The target was a PH domain-containing protein from Glycomyces.

Target sequence: MSDRPTDNREQRTAMQEQTMTEIGQLDYRPRKSRIGAWIGAVVALGGFTALSFTLGAQTSEGGTVTWADQAGMIGLGAIGAGIALSFLRLRVRADAKGIEVVNVTAKRFFPWQVVTAINFTDKMTWATVELADDDEMSIMAIQVSDKERAVAAIKHLRALLEQSRS

Starting minibinder sequence: LFHLFFYYFFYPNPYFPLLMKITQEEVKKNPGMPMEEILKKVKKRMKKELKDELSEEELEELIEEMESDMYYLIEMHRMNLDP

Backbone model:
């Protein structure tokens, strides 16, 4: 009477976790950078808007502060907010075929055959992937501020790289 | 008073660079050692290096505050020894 094996959800969940931690696919986004991006955008837009109202109350050159000066300040805030929110795009995905790196302005896929190493130390702001011919690209999604999460992601990426070489 | 609040929340730990150095050295010296043993060595060495600067109570508090950072740094240096 051993017919209650364990084709249930709990065994599949355990297999999925084992696959994700050793040889499964990786899909990673930073945590603290996303929170910081939203806070930065609100502060940038709100701060420059508040400064625009403050300058609108002052007149120093024989007249009024122009509408263009106030619009320029709000525009700087909007540009700053946009830059901050662009960090929400950061992502890294990897599988048995290679690694896809999505940075702020670039999205690249590298098959493991051109990848020589994945570097991450306590002195780096984010990880890097080393490529053939001494080229490299930043993995901005894997940031030192995420501590244990970032280390686990690097271990996963290195496991996939090592698997590809076997 | 708001300056005190700012320092309280954002004051960098002055001993973190020492922790980084000690952790890197101990992991490098003991590449196959279990996590708990390396952690003990790092704690002992931190206490030894700061013995003249801090009281025993201050040392124990500092070690407890930095314990999670010790784990993180040990893991990071171990993975870089074994790429």
């Amino acid at each position: 009477m051993s017919d209650r094996p364990t084709d249930n959800r709990e065994q599949r969940t355990a297999m999925q976790e084992q696959t994700m931690t050793e040889i499964g696919q990786l899909d990673y986004r930073p945590r603290k950078s996303r929170i910081g991006a939203w806070i930065g955008a609100v502060v940038a837009l709100g701060g420059f808007t508040a400064l625009s109202f403050t300058l609108g109350a002052q007149t120093s050159e024989g007249g009024t502060v122009t509408w263009a000066d106030q619009a320029g300040m709000i525009g700087l805030g909007a540009i700053g907010a946009g830059i901050a929110l662009s960090f929400l795009r950061l992502r890294v995905r990897a599988d048995a075929k290679g690694i896809e790196v999505v940075n702020v302005t670039a999205k690249r896929f590298f098959p493991w055959q051109v990848v020589t190493a994945i570097n991450f130390t306590d002195k780096m702001t984010w990880a890097t992937v080393e490529l053939a011919d001494d080229d490299e690209m930043s993995i901005m999604a894997i940031q030192v501020s995420d501590k244990e999460r970032a280390v686990a992601a690097i271990k996963h990426l290195r496991a996939l790289l090592e698997q590809s070489r076997s | 008073l708001f300056h005190l609040f700012f320092y309280y929340f954002f004051y960098p730990n002055p001993y973190f660079p020492l922790l980084m150095k000690i952790t890197q050295e101990e992991v490098k010296k003991n590449p196959g050692m279990p996590m708990e043993e390396i952690l003990k060595k790092v704690k002992k060495r931190m206490k030894k290096e700061l013995k003249d600067e801090l009281s025993e109570e201050e040392l124990e508090e500092l070690i407890e505050e930095m314990e999670s950072d010790m784990y993180y740094l040990i893991e990071m240096h171990r993975m870089n020894l074994d790429p």

All structures, and every judgment of whether a mutation strengthened, weakened or preserved binding, were computed rather than measured.

## Mutant 1

The prediction for M20R was that binding stayed about flat, so the starting design remained the running best. Binder Met20, on helix 2, had rested against target Asp122; arginine added a salt bridge to it and reached target Lys123. However, the pose shifted and binder His77 lost its hydrogen bond to Asp122, so one polar interaction may simply have replaced another.

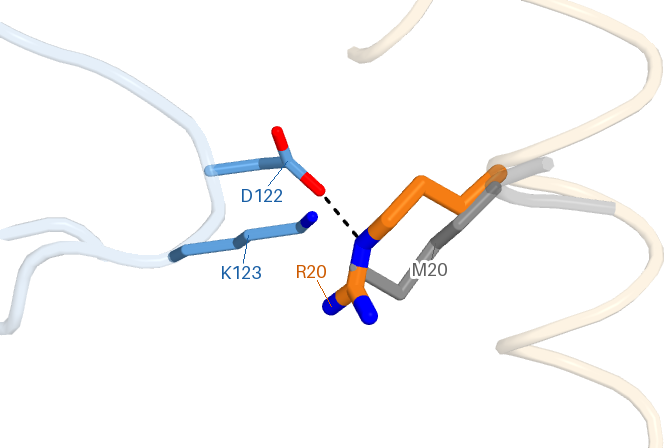
M20R beside target Asp122 and Lys123, with the old side chain gray, the new one orange and target residues blue. Only one of the repeated predictions is pictured each time, with dashes for its possible hydrogen bonds; the discussion ignores those that don't recur across predictions.

## Mutant 2

The expected effect of F6H/Q24E on affinity was beneficial, and both mutations were kept. On binder helix 1, His6 met target Thr125, whereas phenylalanine had lacked a steady partner. On helix 2, Glu24 turned a glancing contact with target Lys123 into a salt bridge between opposite charges. Binder Phe2 also reached target Trp126. Either mutation could account for the gain.

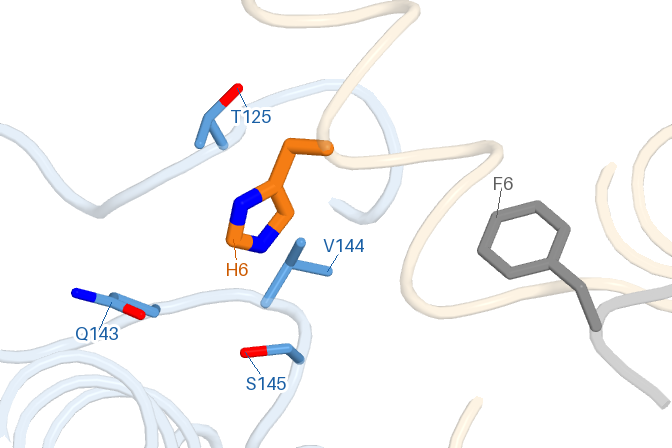
F6H near target Thr125, Gln143, Val144 and Ser145, with the old binder laid onto the new pose.

## Mutant 3

Relative to the running best, F10H/D69N was predicted to disfavor complex formation and was discarded. Binder Phe10 had lain against target Ser145, but histidine only grazed target Lys147. On binder helix 4, neutral Asn69 offered that lysine a hydrogen bond in place of a salt bridge, and binder Phe2 left target Trp126. Lost packing and lost charge pairing may both have contributed.

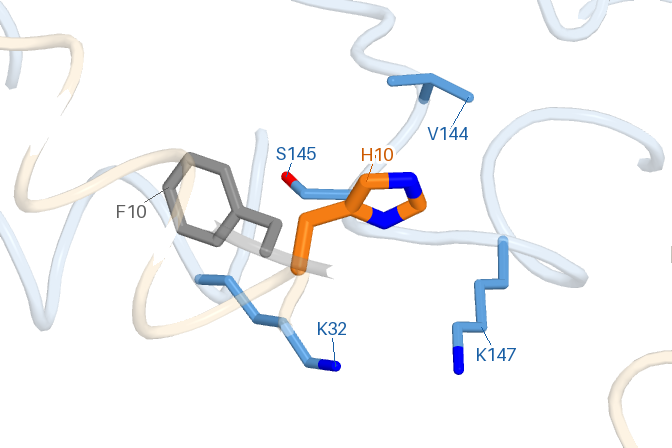
F10H with target Lys32, Val144, Ser145 and Lys147.

## Mutant 4

For M76F, the computed call was that binding went down, so methionine stayed. Binder Met76, on helix 4, sat among target Phe120, Thr121, Asp122 and Val151. Phenylalanine kept these and added Val144, while binder Tyr7 and Tyr11 also gained contacts. Yet binder Leu73 and His77 lost their interactions with target Asp122, suggesting that the rigid ring fitted at its neighbors' expense.

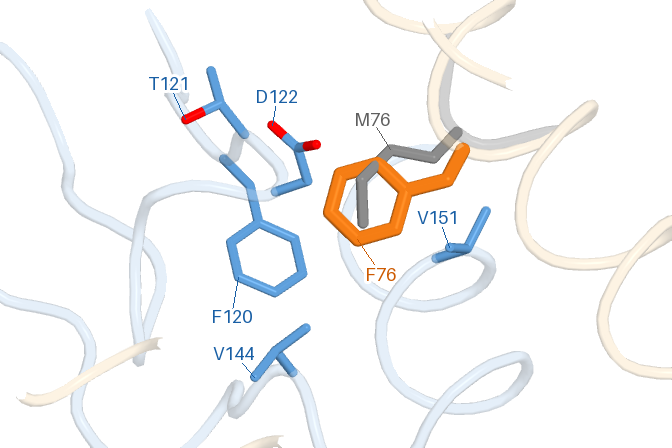
M76F among target Phe120, Thr121, Asp122, Val144 and Val151.

## Mutant 5

The modelled effect of L73A/E75D/M79Y on affinity was severely detrimental, and the mutant was dropped. In the running best, binder Leu73 touched target Asp122, binder Glu75 formed a salt bridge with target Lys155, and binder Met79 nestled among target Phe120, Val151, Ile154 and Lys155. The mutant could not be placed reliably, so its contacts could not reveal which helix 4 change mattered.

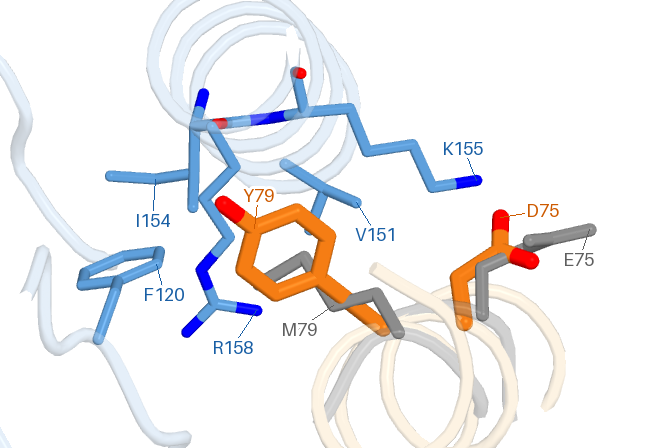
M79Y and E75D laid onto the earlier design's pose, near target Phe120, Val151, Ile154, Lys155 and Arg158.

## Mutant 6

Compared with the running best, M79L was predicted to strongly disfavor the complex and was rejected. Binder Leu79 lay against target Ile154, Lys155 and Arg158 but no longer reached Phe120 or Val151. Binder Asn80 also lost its hydrogen bond to target Arg158, and binder Leu73 left target Asp122. Leucine is hydrophobic too, so its shorter, branched shape was the likely problem.

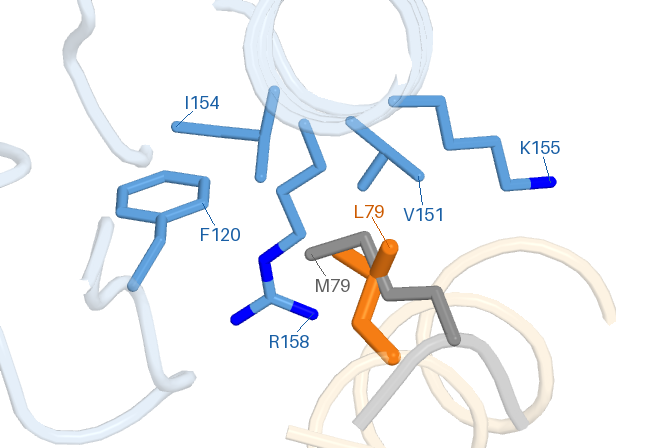
M79L with target Phe120, Val151, Ile154, Lys155 and Arg158.

## Mutant 7

The prediction for M20H/D69F/M79V was that binding fell sharply, and none was retained. The mutations replaced the binder methionine beside target Asp122, removed the charge paired with target Lys147 and shortened binder residue 79. No dependable pose emerged, and the blame could not be divided.

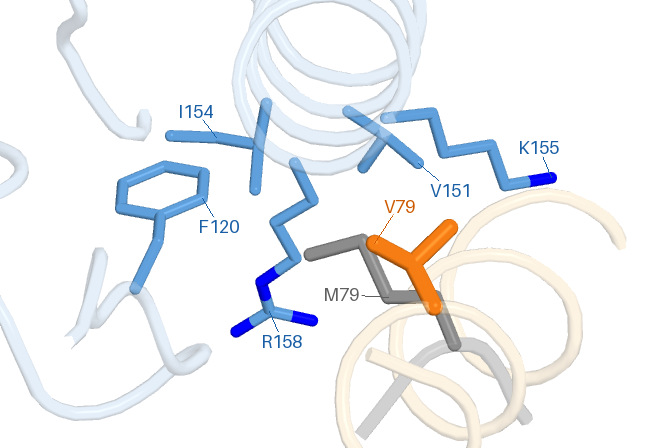
M79V laid onto the earlier design's pose, near target Phe120, Val151, Ile154, Lys155 and Arg158.

## Mutant 8

P83Q had a beneficial effect on computed affinity and joined the running best. The binder's terminal proline had made no steady contact, whereas glutamine leaned on target Arg158. The reach of this flexible side chain may have outweighed the loss of contact between binder Phe2 and target Trp126.

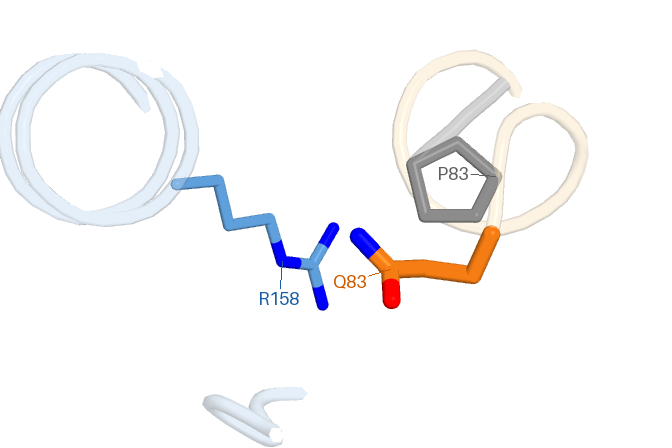
P83Q beside target Arg158.

## Mutant 9

Relative to the running best, H77F disfavored the modelled complex and was set aside. Binder His77 had hydrogen-bonded to target Asp122; phenylalanine, having no donor, could only rest against it. The pose shifted, and binder Leu73 lost contact with the same aspartate. The carboxylate apparently preferred a polar partner here.

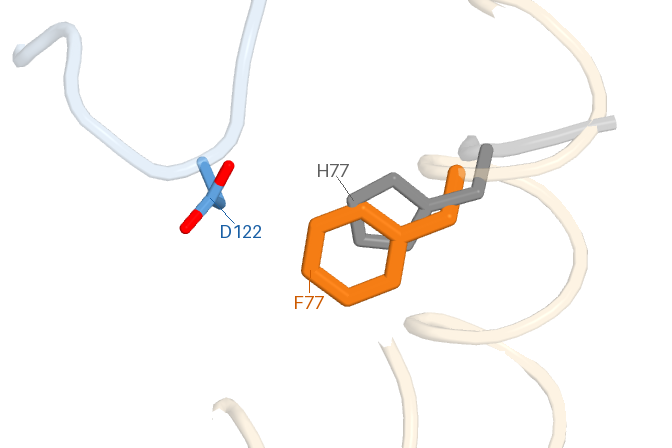
H77F beside target Asp122.

## Mutant 10

For M79Y alone, predicted binding was far down, and Met79 stayed. No trustworthy pose was found, perhaps because the bulky, polar-tipped ring could not fit where methionine met target Phe120, Val151 and Ile154. This mutation could have sufficed to explain mutant 5, although that did not clear its companions.

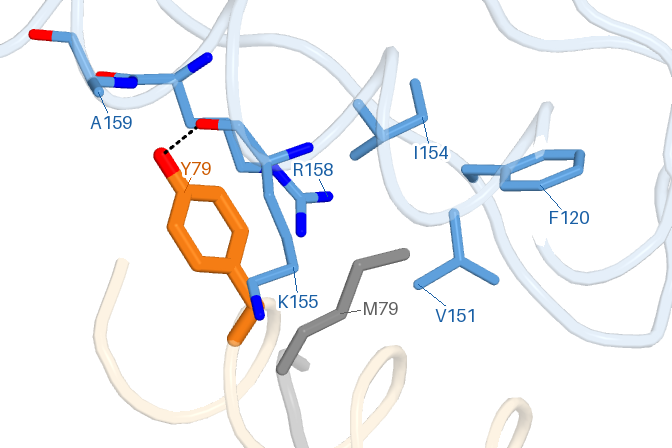
M79Y with target Phe120, Val151, Ile154, Lys155, Arg158 and Ala159.

## Mutant 11

The expected effect of F2P/K29E/Y72W on affinity was favorable, and all three were carried forward. On binder helix 4, Tyr72 had contacted target Lys147, Glu148 and Val151; the larger tryptophan exchanged Val151 for Val144. Binder Pro2 only brushed target Thr125, and binder residue 29 had no steady contact before or after.

The pose shifted, bringing binder His3 against target Lys123 and binder His6 against target Thr125 and Ser145, while binder Met79 left target Phe120. This reseating may explain the gain, but no mutation could be credited alone.

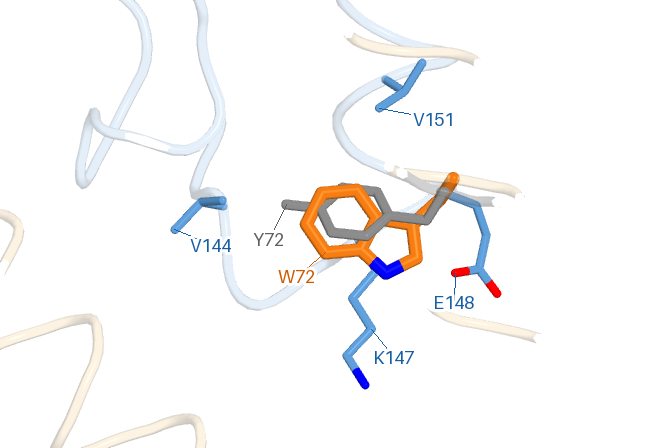
Y72W with target Val144, Lys147, Glu148 and Val151.

## Mutant 12

Against the running best, M79V was predicted to disfavor complex formation and was not kept. Binder Val79 touched target Lys155 and Arg158 but gave up Val151, Ile154 and the backbone hydrogen bond to Arg158. With leucine and tyrosine also faring poorly, the position appeared to need a long, slender side chain.

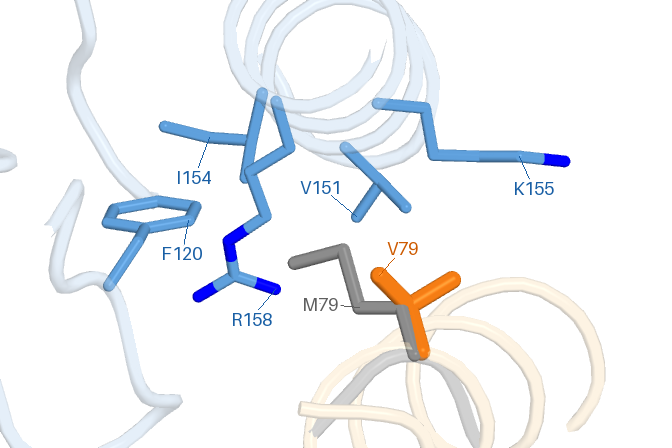
M79V with target Phe120, Val151, Ile154, Lys155 and Arg158.

## Mutant 13

The computed call for H6Y/Y11F was that binding went up, making this the running best. Binder Tyr6 kept histidine's contacts with target Thr125 and Ser145, added Gln143 and Val144, and hydrogen-bonded to Gln143 and to both the side chain and backbone of Ser145.

In the binder loop after helix 1, Phe11 traded tyrosine's hydrogen bonds to the backbone of target Val144 and Ser145 for packing on those residues, and still touched Lys147. Binder Tyr7 gained a hydrogen bond to the backbone of target Met124, while binder His3 left target Lys123. The Tyr6 network was a plausible cause, though it was not tested separately.

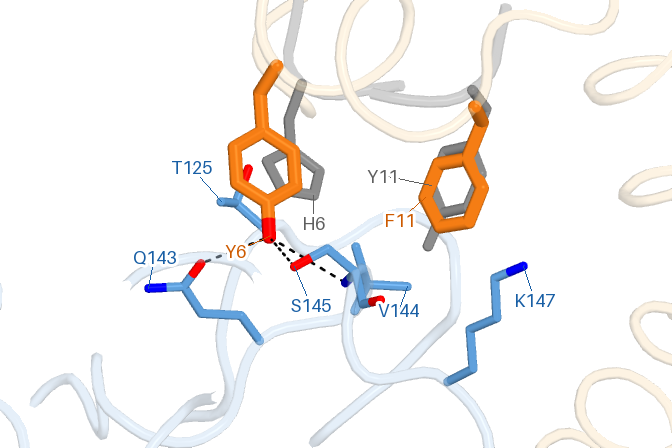
H6Y and Y11F with target Thr125, Gln143, Val144, Ser145 and Lys147.

## Mutant 14

F11Y/N80R was highly detrimental to predicted affinity and was discarded. It yielded no reliable pose. Binder Asn80 had hydrogen-bonded to target Arg158 and the backbone of target Phe120, so arginine would have brought bulk and positive charge close to another arginine. Since earlier designs had accommodated Tyr11, N80R was the likelier cause, though unproven.

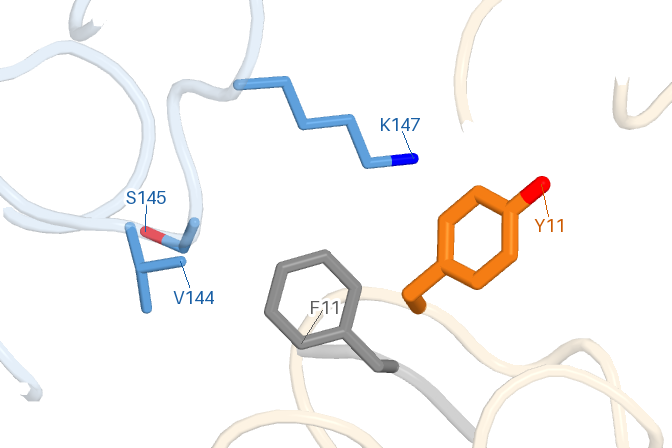
F11Y with target Val144, Ser145 and Lys147.

## Mutant 15

Relative to the running best, Y6A/F10Y/E24M was expected to disfavor the complex and was rejected. Binder Ala6 lost the tyrosine's network and instead touched target Lys32 and Ser33. Binder Tyr10 kept target Lys32 but lost Ser145, and uncharged binder Met24 forfeited the salt bridge to target Lys123. Binder Tyr7 lost its hydrogen bonds to the target backbone, while binder Pro2 met target Ala37, Ala84 and Phe87. These new contacts apparently could not offset the combined losses.

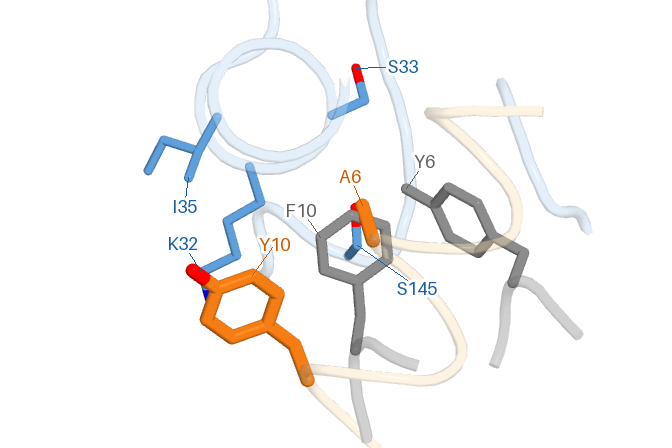
Y6A and F10Y near target Lys32, Ser33, Ile35 and Ser145, with the old binder laid onto the new pose.

## What the predictions favored

Mutant 13 was the best overall, with far better predicted binding than the start. It carried F2P/F6Y/Y11F/Q24E/K29E/Y72W/P83Q.

Final sequence: LPHLFYYYFFFPNPYFPLLMKITEEEVKENPGMPMEEILKKVKKRMKKELKDELSEEELEELIEEMESDMYWLIEMHRMNLDQ

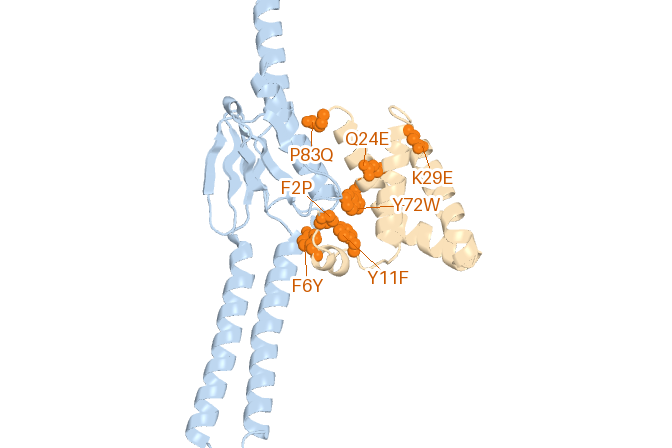
The final complex, with the target pale blue, the binder pale orange and side chains that differ from the start as orange spheres.

The predictions favored flexible methionines on binder helix 4: Met76 against target Phe120 and Val151, and Met79 against target Val151 and Ile154. Around them, they favored polar binder residues, with His77 meeting target Asp122 and both Asn80 and Gln83 meeting target Arg158. Acidic binder residues 24, 69 and 75 paired with target Lys123, Lys147 and Lys155, respectively. Aromatic binder residues 6, 7, 10, 11 and 72 covered the surface around target Val144 and Ser145, with Tyr6 and Tyr7 adding hydrogen bonds. Support for the acids and aromatics came only from modelled contacts and combined mutations.

The clearest things to avoid were leucine, valine or tyrosine at binder position 79 and phenylalanine at 76 or 77. Less directly, the predictions argued against arginine at 80, alanine at 6 and neutralizing the acids that faced the target's lysines.